Designing a minibinder against a phage ABA sandwich protein

A methionine on a β-strand, with arginines nearby on either side, marks the binding site on our target, a phage ABA sandwich domain-containing protein from Paenibacillus.

Target sequence: MKREEIIAKWAGMTARERDAWVAQAVMGWRRVMRPGGGGGGFVGWQDAEGRLAAFETDYSLTVDARDCFQPSTDTHAAWAVFDQHEYVEVARIPGGTVSYAVRINGIDGSIRAIIQKPTFPEAICLAALIAKLTEVSANESA

Starting minibinder, 66 residues: MSRYYSEEELRELPSDVKELLDGVSDDELSDDSFLFEIDLDDNVTNVTVTLSGGKILNVPYRRKRR

In silico complex, binder last:
Amino acid sequence: MKREEIIAKWAGMTARERDAWVAQAVMGWRRVMRPGGGGGGFVGWQDAEGRLAAFETDYSLTVDARDCFQPSTDTHAAWAVFDQHEYVEVARIPGGTVSYAVRINGIDGSIRAIIQKPTFPEAICLAALIAKLTEVSANESA
Amino acid sequence: MSRYYSEEELRELPSDVKELLDGVSDDELSDDSFLFEIDLDDNVTNVTVTLSGGKILNVPYRRKRR
């Protein structure tokens, strides 16, 4: 998937859709659902070891919204996305409205992604998607 | 509502999976036995069934959301 396609798709997404894309594409998590006919159901994210890493939505009275993975708007979850990358630079850009520039580099020092957005959560999430999804394209032969 | 599936759909999914299980009695299943993998379009792509004895079955159940 190309950089401009990722940016265009991101722009048309809700926060929930953005968070799900990050969970799947950046964190490598699988979306799982337990029906919970008695009210214990959930939708969440399962890691490669089969552990429930996070919740996506709460349709059960037992799931706290604070346990949901919302990296596009929640700074704590955004740091988890940040931690997926070895070389990340962040700049707070002054102006009429503050913004954040996030640059993700490869281990060779090349620029994998550079994104500027009004918030750090949005900037790191979109930059991470670009870095991951263009990395796959770059590794394809031909 | 913030639900991915209707209450009718949530009841149907375990029943559909039970029809695919050979040699598994209802005594081995509970409300918590079924864990469905869903893609970003809400399609069911797989199911994991945990039996009361702790045995785990991976069932290649698929259901397209319309």

All structures and outcomes here are computed predictions, plausible but untested by experiment.

The binder's first strand pairs with that target strand: binder F36 and I38 form backbone hydrogen bonds with target M33 and R31, respectively. Binder E37 and D42 form salt bridges with target R30 and R31, while binder Y5 and L10 rest against target M33. Each trial makes substitutions in the baseline, the best binder so far, and they carry forward only if the variant fares better.

Q: Is F34Y/L57I predicted to bind worse than the baseline?

A: Yes, far worse. Strand residue 34 only grazes target M33, R34 and P35 before and after, and strand residue 57 makes no lasting contact. Binder L35 loses its contact with target R34, but little else explains the drop.

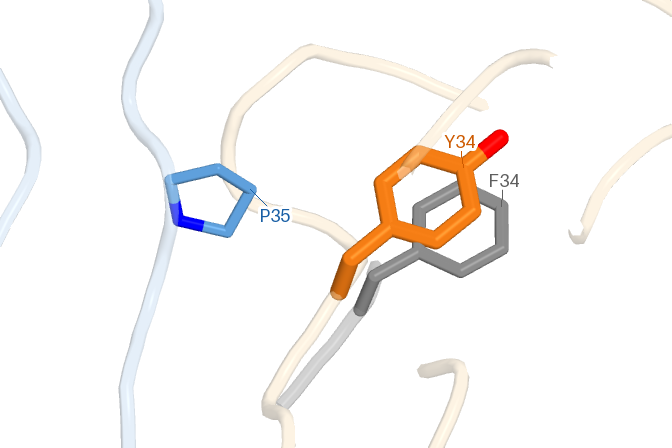
F34Y near target P35, with the old side chain gray, the new one orange and the target blue. These views use one predicted model apiece and draw its polar contacts as dashes; only those that persist from model to model count as bonds in the text.

Q: Would you expect Y4T/F36G to hold the target more firmly?

A: No, far less firmly, and no reliable pose is predicted. Binder Y4, in a loop, normally hydrogen-bonds to target R16 and E56, while binder F36 covers target M33 and P35. Both rings go, and glycine may also loosen the pairing strand.

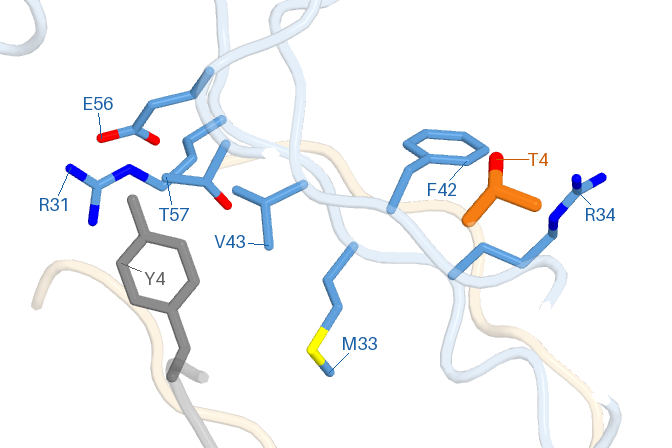
Y4T overlaid on the baseline pose, near target V43, E56 and T57.

Q: Does P14M/S52K improve predicted binding, or is it a liability?

A: It improves binding and becomes the baseline. In the binder's first helix, M14 rests on target P35, which proline only brushed, while loop residue 52 stays out of contact. Binder D31 also reaches target P35 as binder L10 and F36 leave it, and L10 gains target G40. This repacking may help, though neither substitution is tested alone.

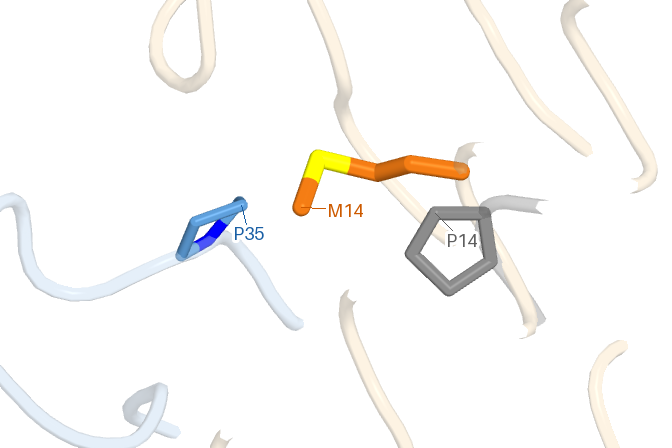
P14M beside target P35.

Q: What's the binding verdict on Y4L/D39A?

A: Unfavorable: much weaker predicted binding. In this baseline, binder Y4 lies across target G41, F42, V43, T57, Y59 and S60. Leucine reaches only target M33 and V43, and the pose shifts. Strand residue 39 keeps its backbone hydrogen bond to target R31 but loses a negative charge that may suit that arginine.

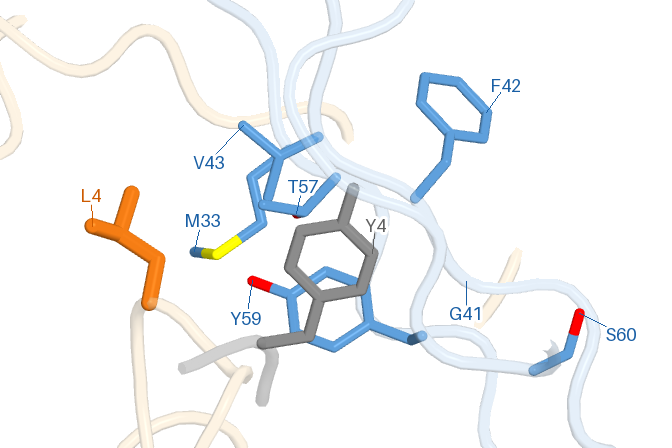
Y4L among target M33, F42, V43, T57 and Y59.

Q: Is F36N/D39K worse at binding than the baseline?

A: Yes, far worse in the prediction, with no dependable pose. Asparagine replaces the ring lying on target M33, and lysine brings positive charge near target R31. Either could be responsible.

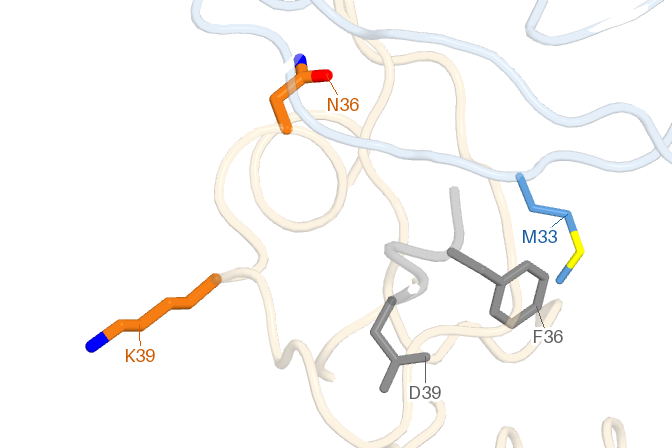
F36N/D39K overlaid on the baseline pose, with target M33.

Q: I'm curious: does Y4L/F34W leave the target bound more firmly?

A: No, about as firmly, by prediction. Binder L4 touches only target Y59, while binder W34 gains contact with target P35 and binder D31 loses it. Either tryptophan compensates for the lost tyrosine, or D39A is the costlier half of Y4L/D39A.

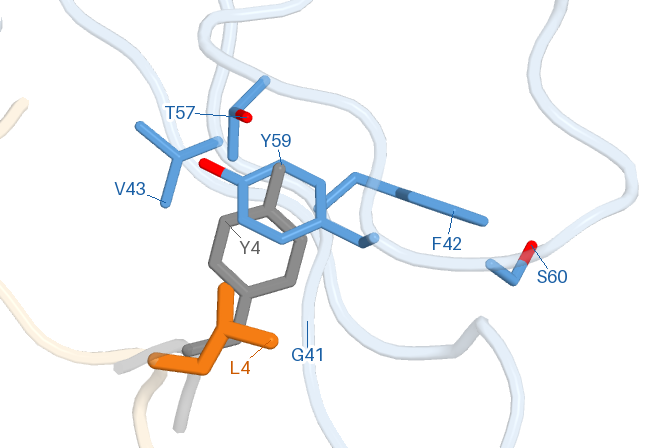
Y4L with target F42, V43, T57 and Y59.

Q: Does M14R/D31F help binding or hinder it?

A: It's a large predicted liability. Binder M14 and loop residue D31 both sit against target P35, and their replacements hardly reach it. Looser packing around that proline is a plausible cause.

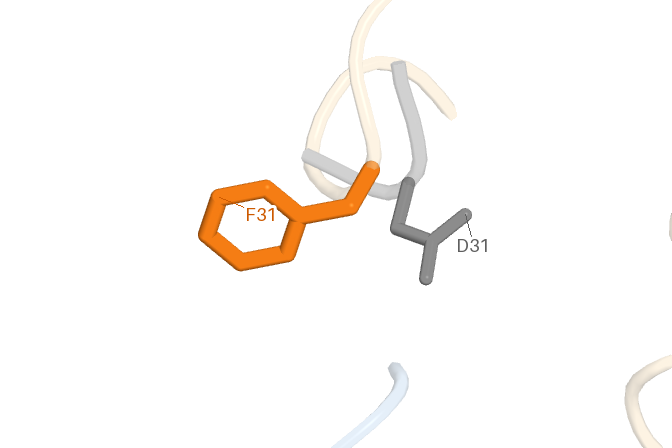
D31F, with the old binder overlaid on the new pose and no target residue near enough to draw.

Q: What's the verdict on E7I/M14Y?

A: Unfavorable: weaker computed binding. Helix residue 7 still touches target G39, but binder Y14 only skims target P35, and binder D31 lets go of it. A new backbone hydrogen bond between binder Y5 and target G41 apparently fails to compensate.

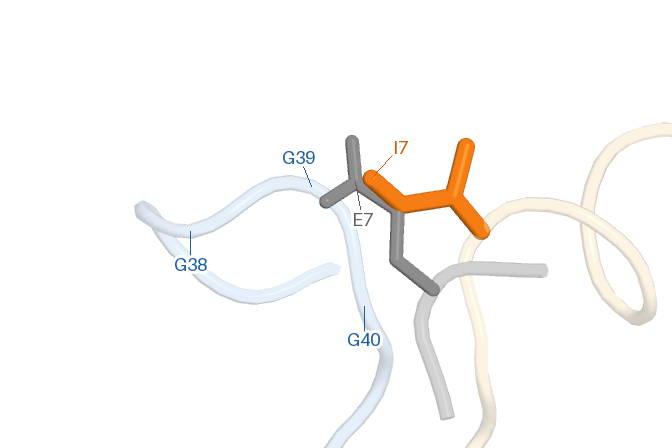
E7I beside target G38, G39 and G40.

Q: Is L13V/F36M expected to bind worse than the baseline?

A: Yes, far worse. Helix residue 13 loses its faint contact with target M33, while binder M36 keeps the strand pairing and adds target P35. The pose shifts, parting binder I38 from target V43. The original side chains may help hold helix and strand in position.

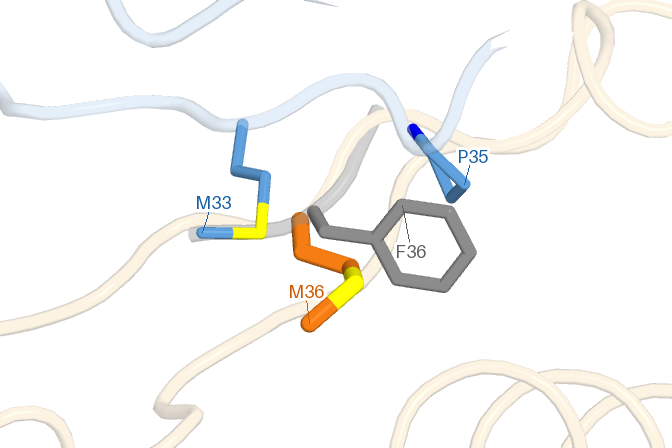
F36M with target M33 and P35.

Q: Do you think L35M/E37Q grips the target more firmly?

A: No, the predicted grip is far weaker. Strand residue 35 still lies on target V32 and R34. Binder Q37 touches target R30 but, being neutral, cannot form the salt bridge, which seems the likelier cost.

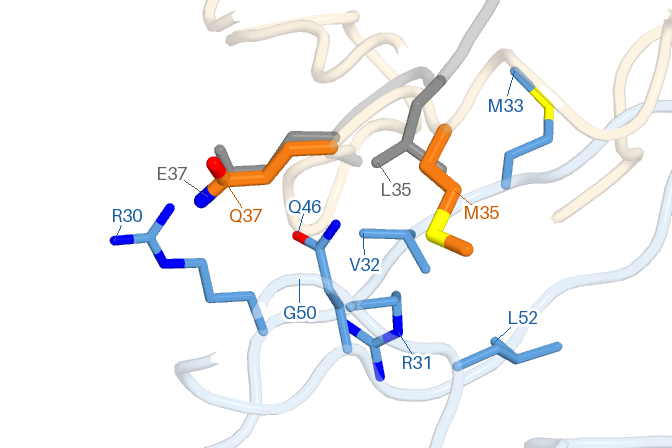
L35M/E37Q facing target R30, R31, V32 and M33.

Q: Does Y4T/L35M improve binding, or is it a liability?

A: Neither; it's predicted to be neutral. Binder T4 keeps only target V43, and binder M35 makes the same contacts as leucine. Their tolerance here points to F36G and E37Q as the damaging partners in the earlier pairs.

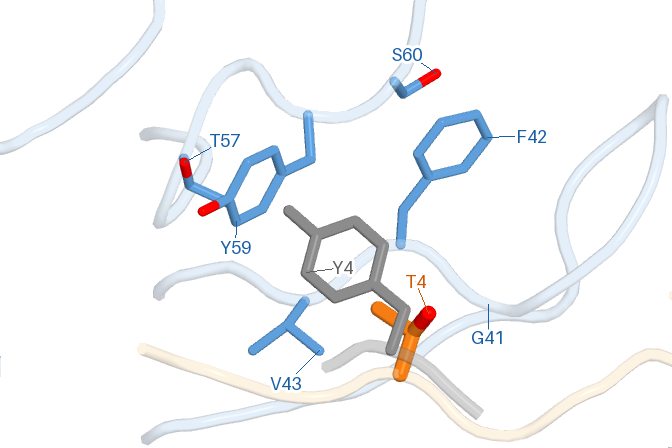
Y4T among target F42, V43, T57 and Y59.

Q: What's the binding verdict on L13E/L40I?

A: Unfavorable: much weaker modelled binding. Loop residue 40 keeps its backbone hydrogen bond to target R16, but leans on that arginine instead of target A20. Binder E13 makes no stable contact, and its charge may disturb the helix's own packing.

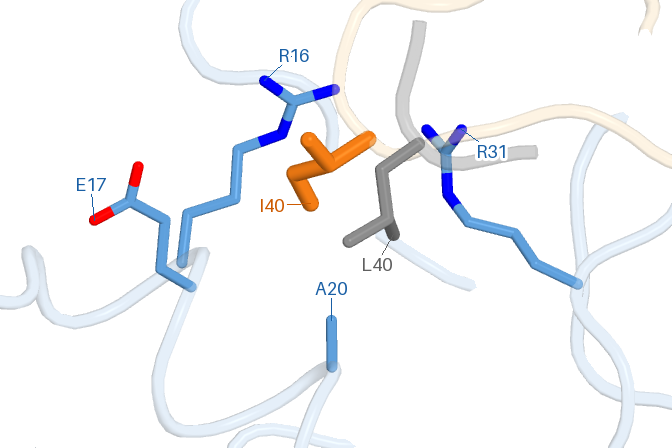
L40I near target R16, E17, A20 and R31.

Q: Is Y5F/D31E worse at binding than the baseline?

A: No, it's predicted to be better, and becomes the baseline. Loop residue F5 stays on target M33, adds target V43 and forms a backbone hydrogen bond with target G41. Without its hydroxyl, the ring may suit this nonpolar patch better, though D31E could contribute. Binder E31 still touches target P35, which binder L10 regains and M14 leaves, so M14's contact appears dispensable.

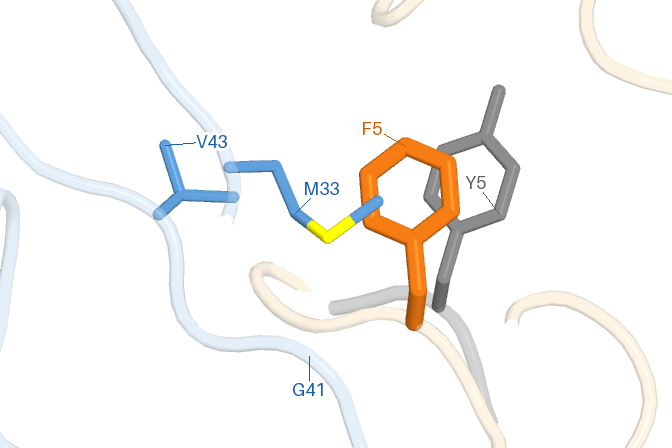
Y5F with target M33, G41 and V43.

Q: Would E7D/D42P leave the target bound more firmly?

A: No, far less firmly by prediction, with no trustworthy pose. Aspartate shortens the side chain touching target G39. Proline, in the binder's second strand, removes the salt bridge to target R31 and may distort the backbone.

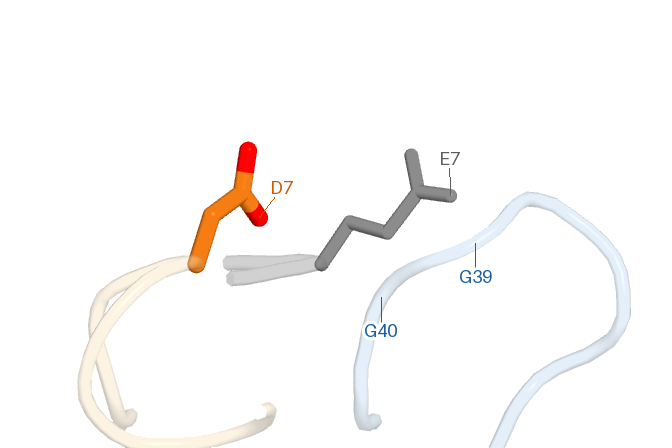
E7D overlaid on the baseline pose, beside target G39 and G40.

Q: Is E37F/P60R an improvement or a liability?

A: A severe predicted liability, leaving the binder's placement uncertain. Loop residue P60 has no regular target contact, whereas binder E37 pairs with target R30. Losing that charge is again suspect, although replacing proline could affect the fold.

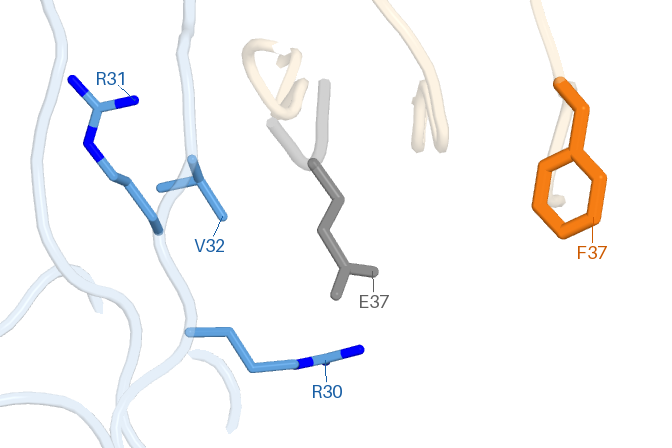
E37F overlaid on the baseline pose, with target R30, R31 and V32.

Q: What's the verdict on F5L/I38L?

A: Unfavorable: weaker predicted binding. Binder L5 keeps target M33 but loses target V43 and the hydrogen bond to G41. Binder L38 preserves the strand pairing but loses target V32, and binder R3 leaves target R16. Both replacements are hydrophobic, so shape probably matters.

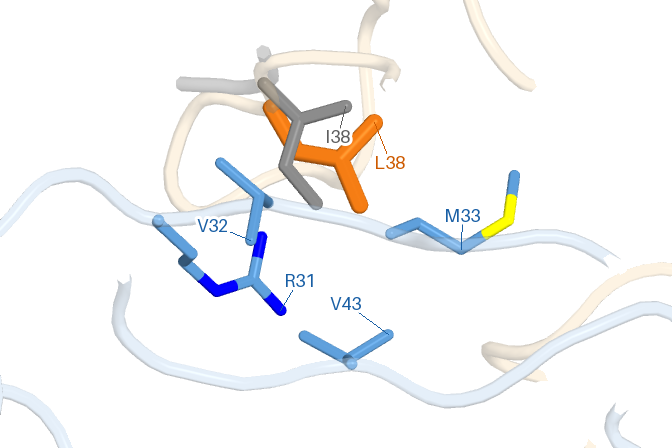
I38L against target R31, V32, M33 and V43.

Q: Is L10T/D39E predicted to bind worse than the baseline?

A: Yes, far worse, and no convincing pose emerges. Binder L10 spans target M33, P35 and G40, a surface that smaller, polar threonine may cover poorly. D39E keeps the charge but lengthens the side chain, and its share of the loss is unknown.

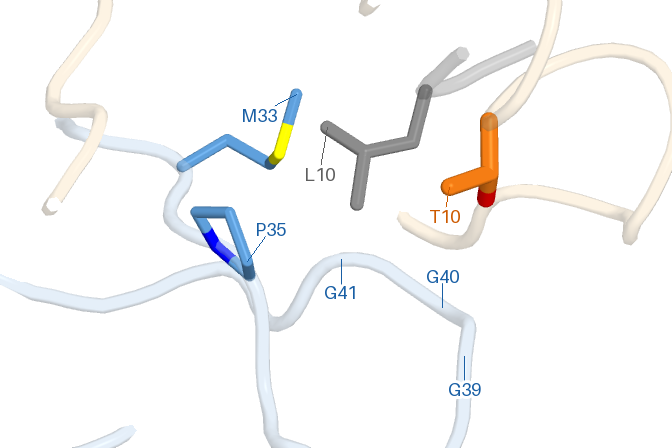
L10T overlaid on the baseline pose, near target M33, P35 and G40.

Q: I wonder, does E7I/I38K hold the target more firmly?

A: No, far less firmly in the prediction, which settles on no clear pose. Binder residue 7 loses its charge beside target G39. The likelier trouble is lysine replacing binder I38, which would put positive charge beside target R31 and nonpolar V32, M33 and V43.

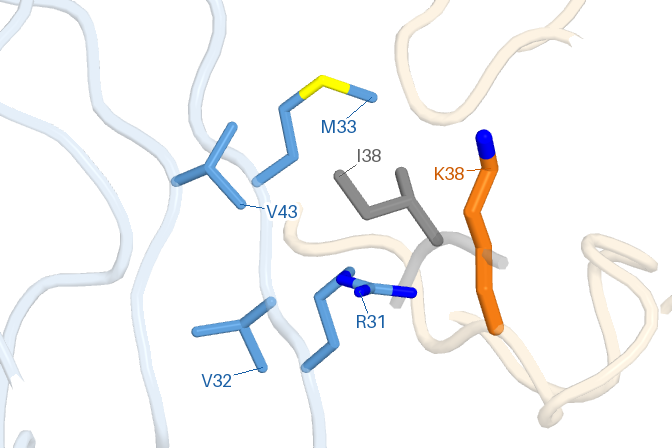
I38K with target R31, V32, M33 and V43.

The best design overall carries Y5F/P14M/D31E/S52K and is predicted to bind far better than the start.

Final sequence: MSRYFSEEELRELMSDVKELLDGVSDDELSEDSFLFEIDLDDNVTNVTVTLKGGKILNVPYRRKRR

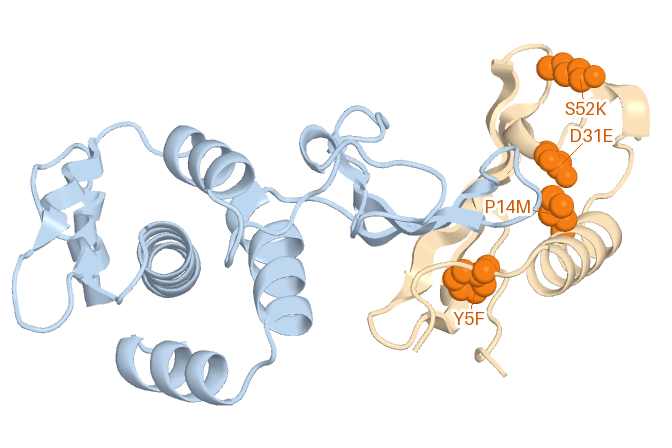
The final complex, with the target pale blue, the binder pale orange and the changed side chains as orange spheres.

The predictions favor a binder strand paired with target R31 through M33, carrying phenylalanine at 36 and isoleucine at 38. Around it, they favor binder F5 and L10 over the target's nonpolar M33, P35 and V43, and acidic binder residues at 37 and 42 facing target R30 and R31. Binder L13, M14, E31 and D39 are worth keeping, while position 4 tolerates smaller side chains and position 35 accepts methionine. Since substitutions come in pairs, these assignments remain inferences. The predictions disfavor removing the acids that face the target's arginines, putting polar or charged groups on its nonpolar patch, and placing glycine or proline in the binder's contacting strands.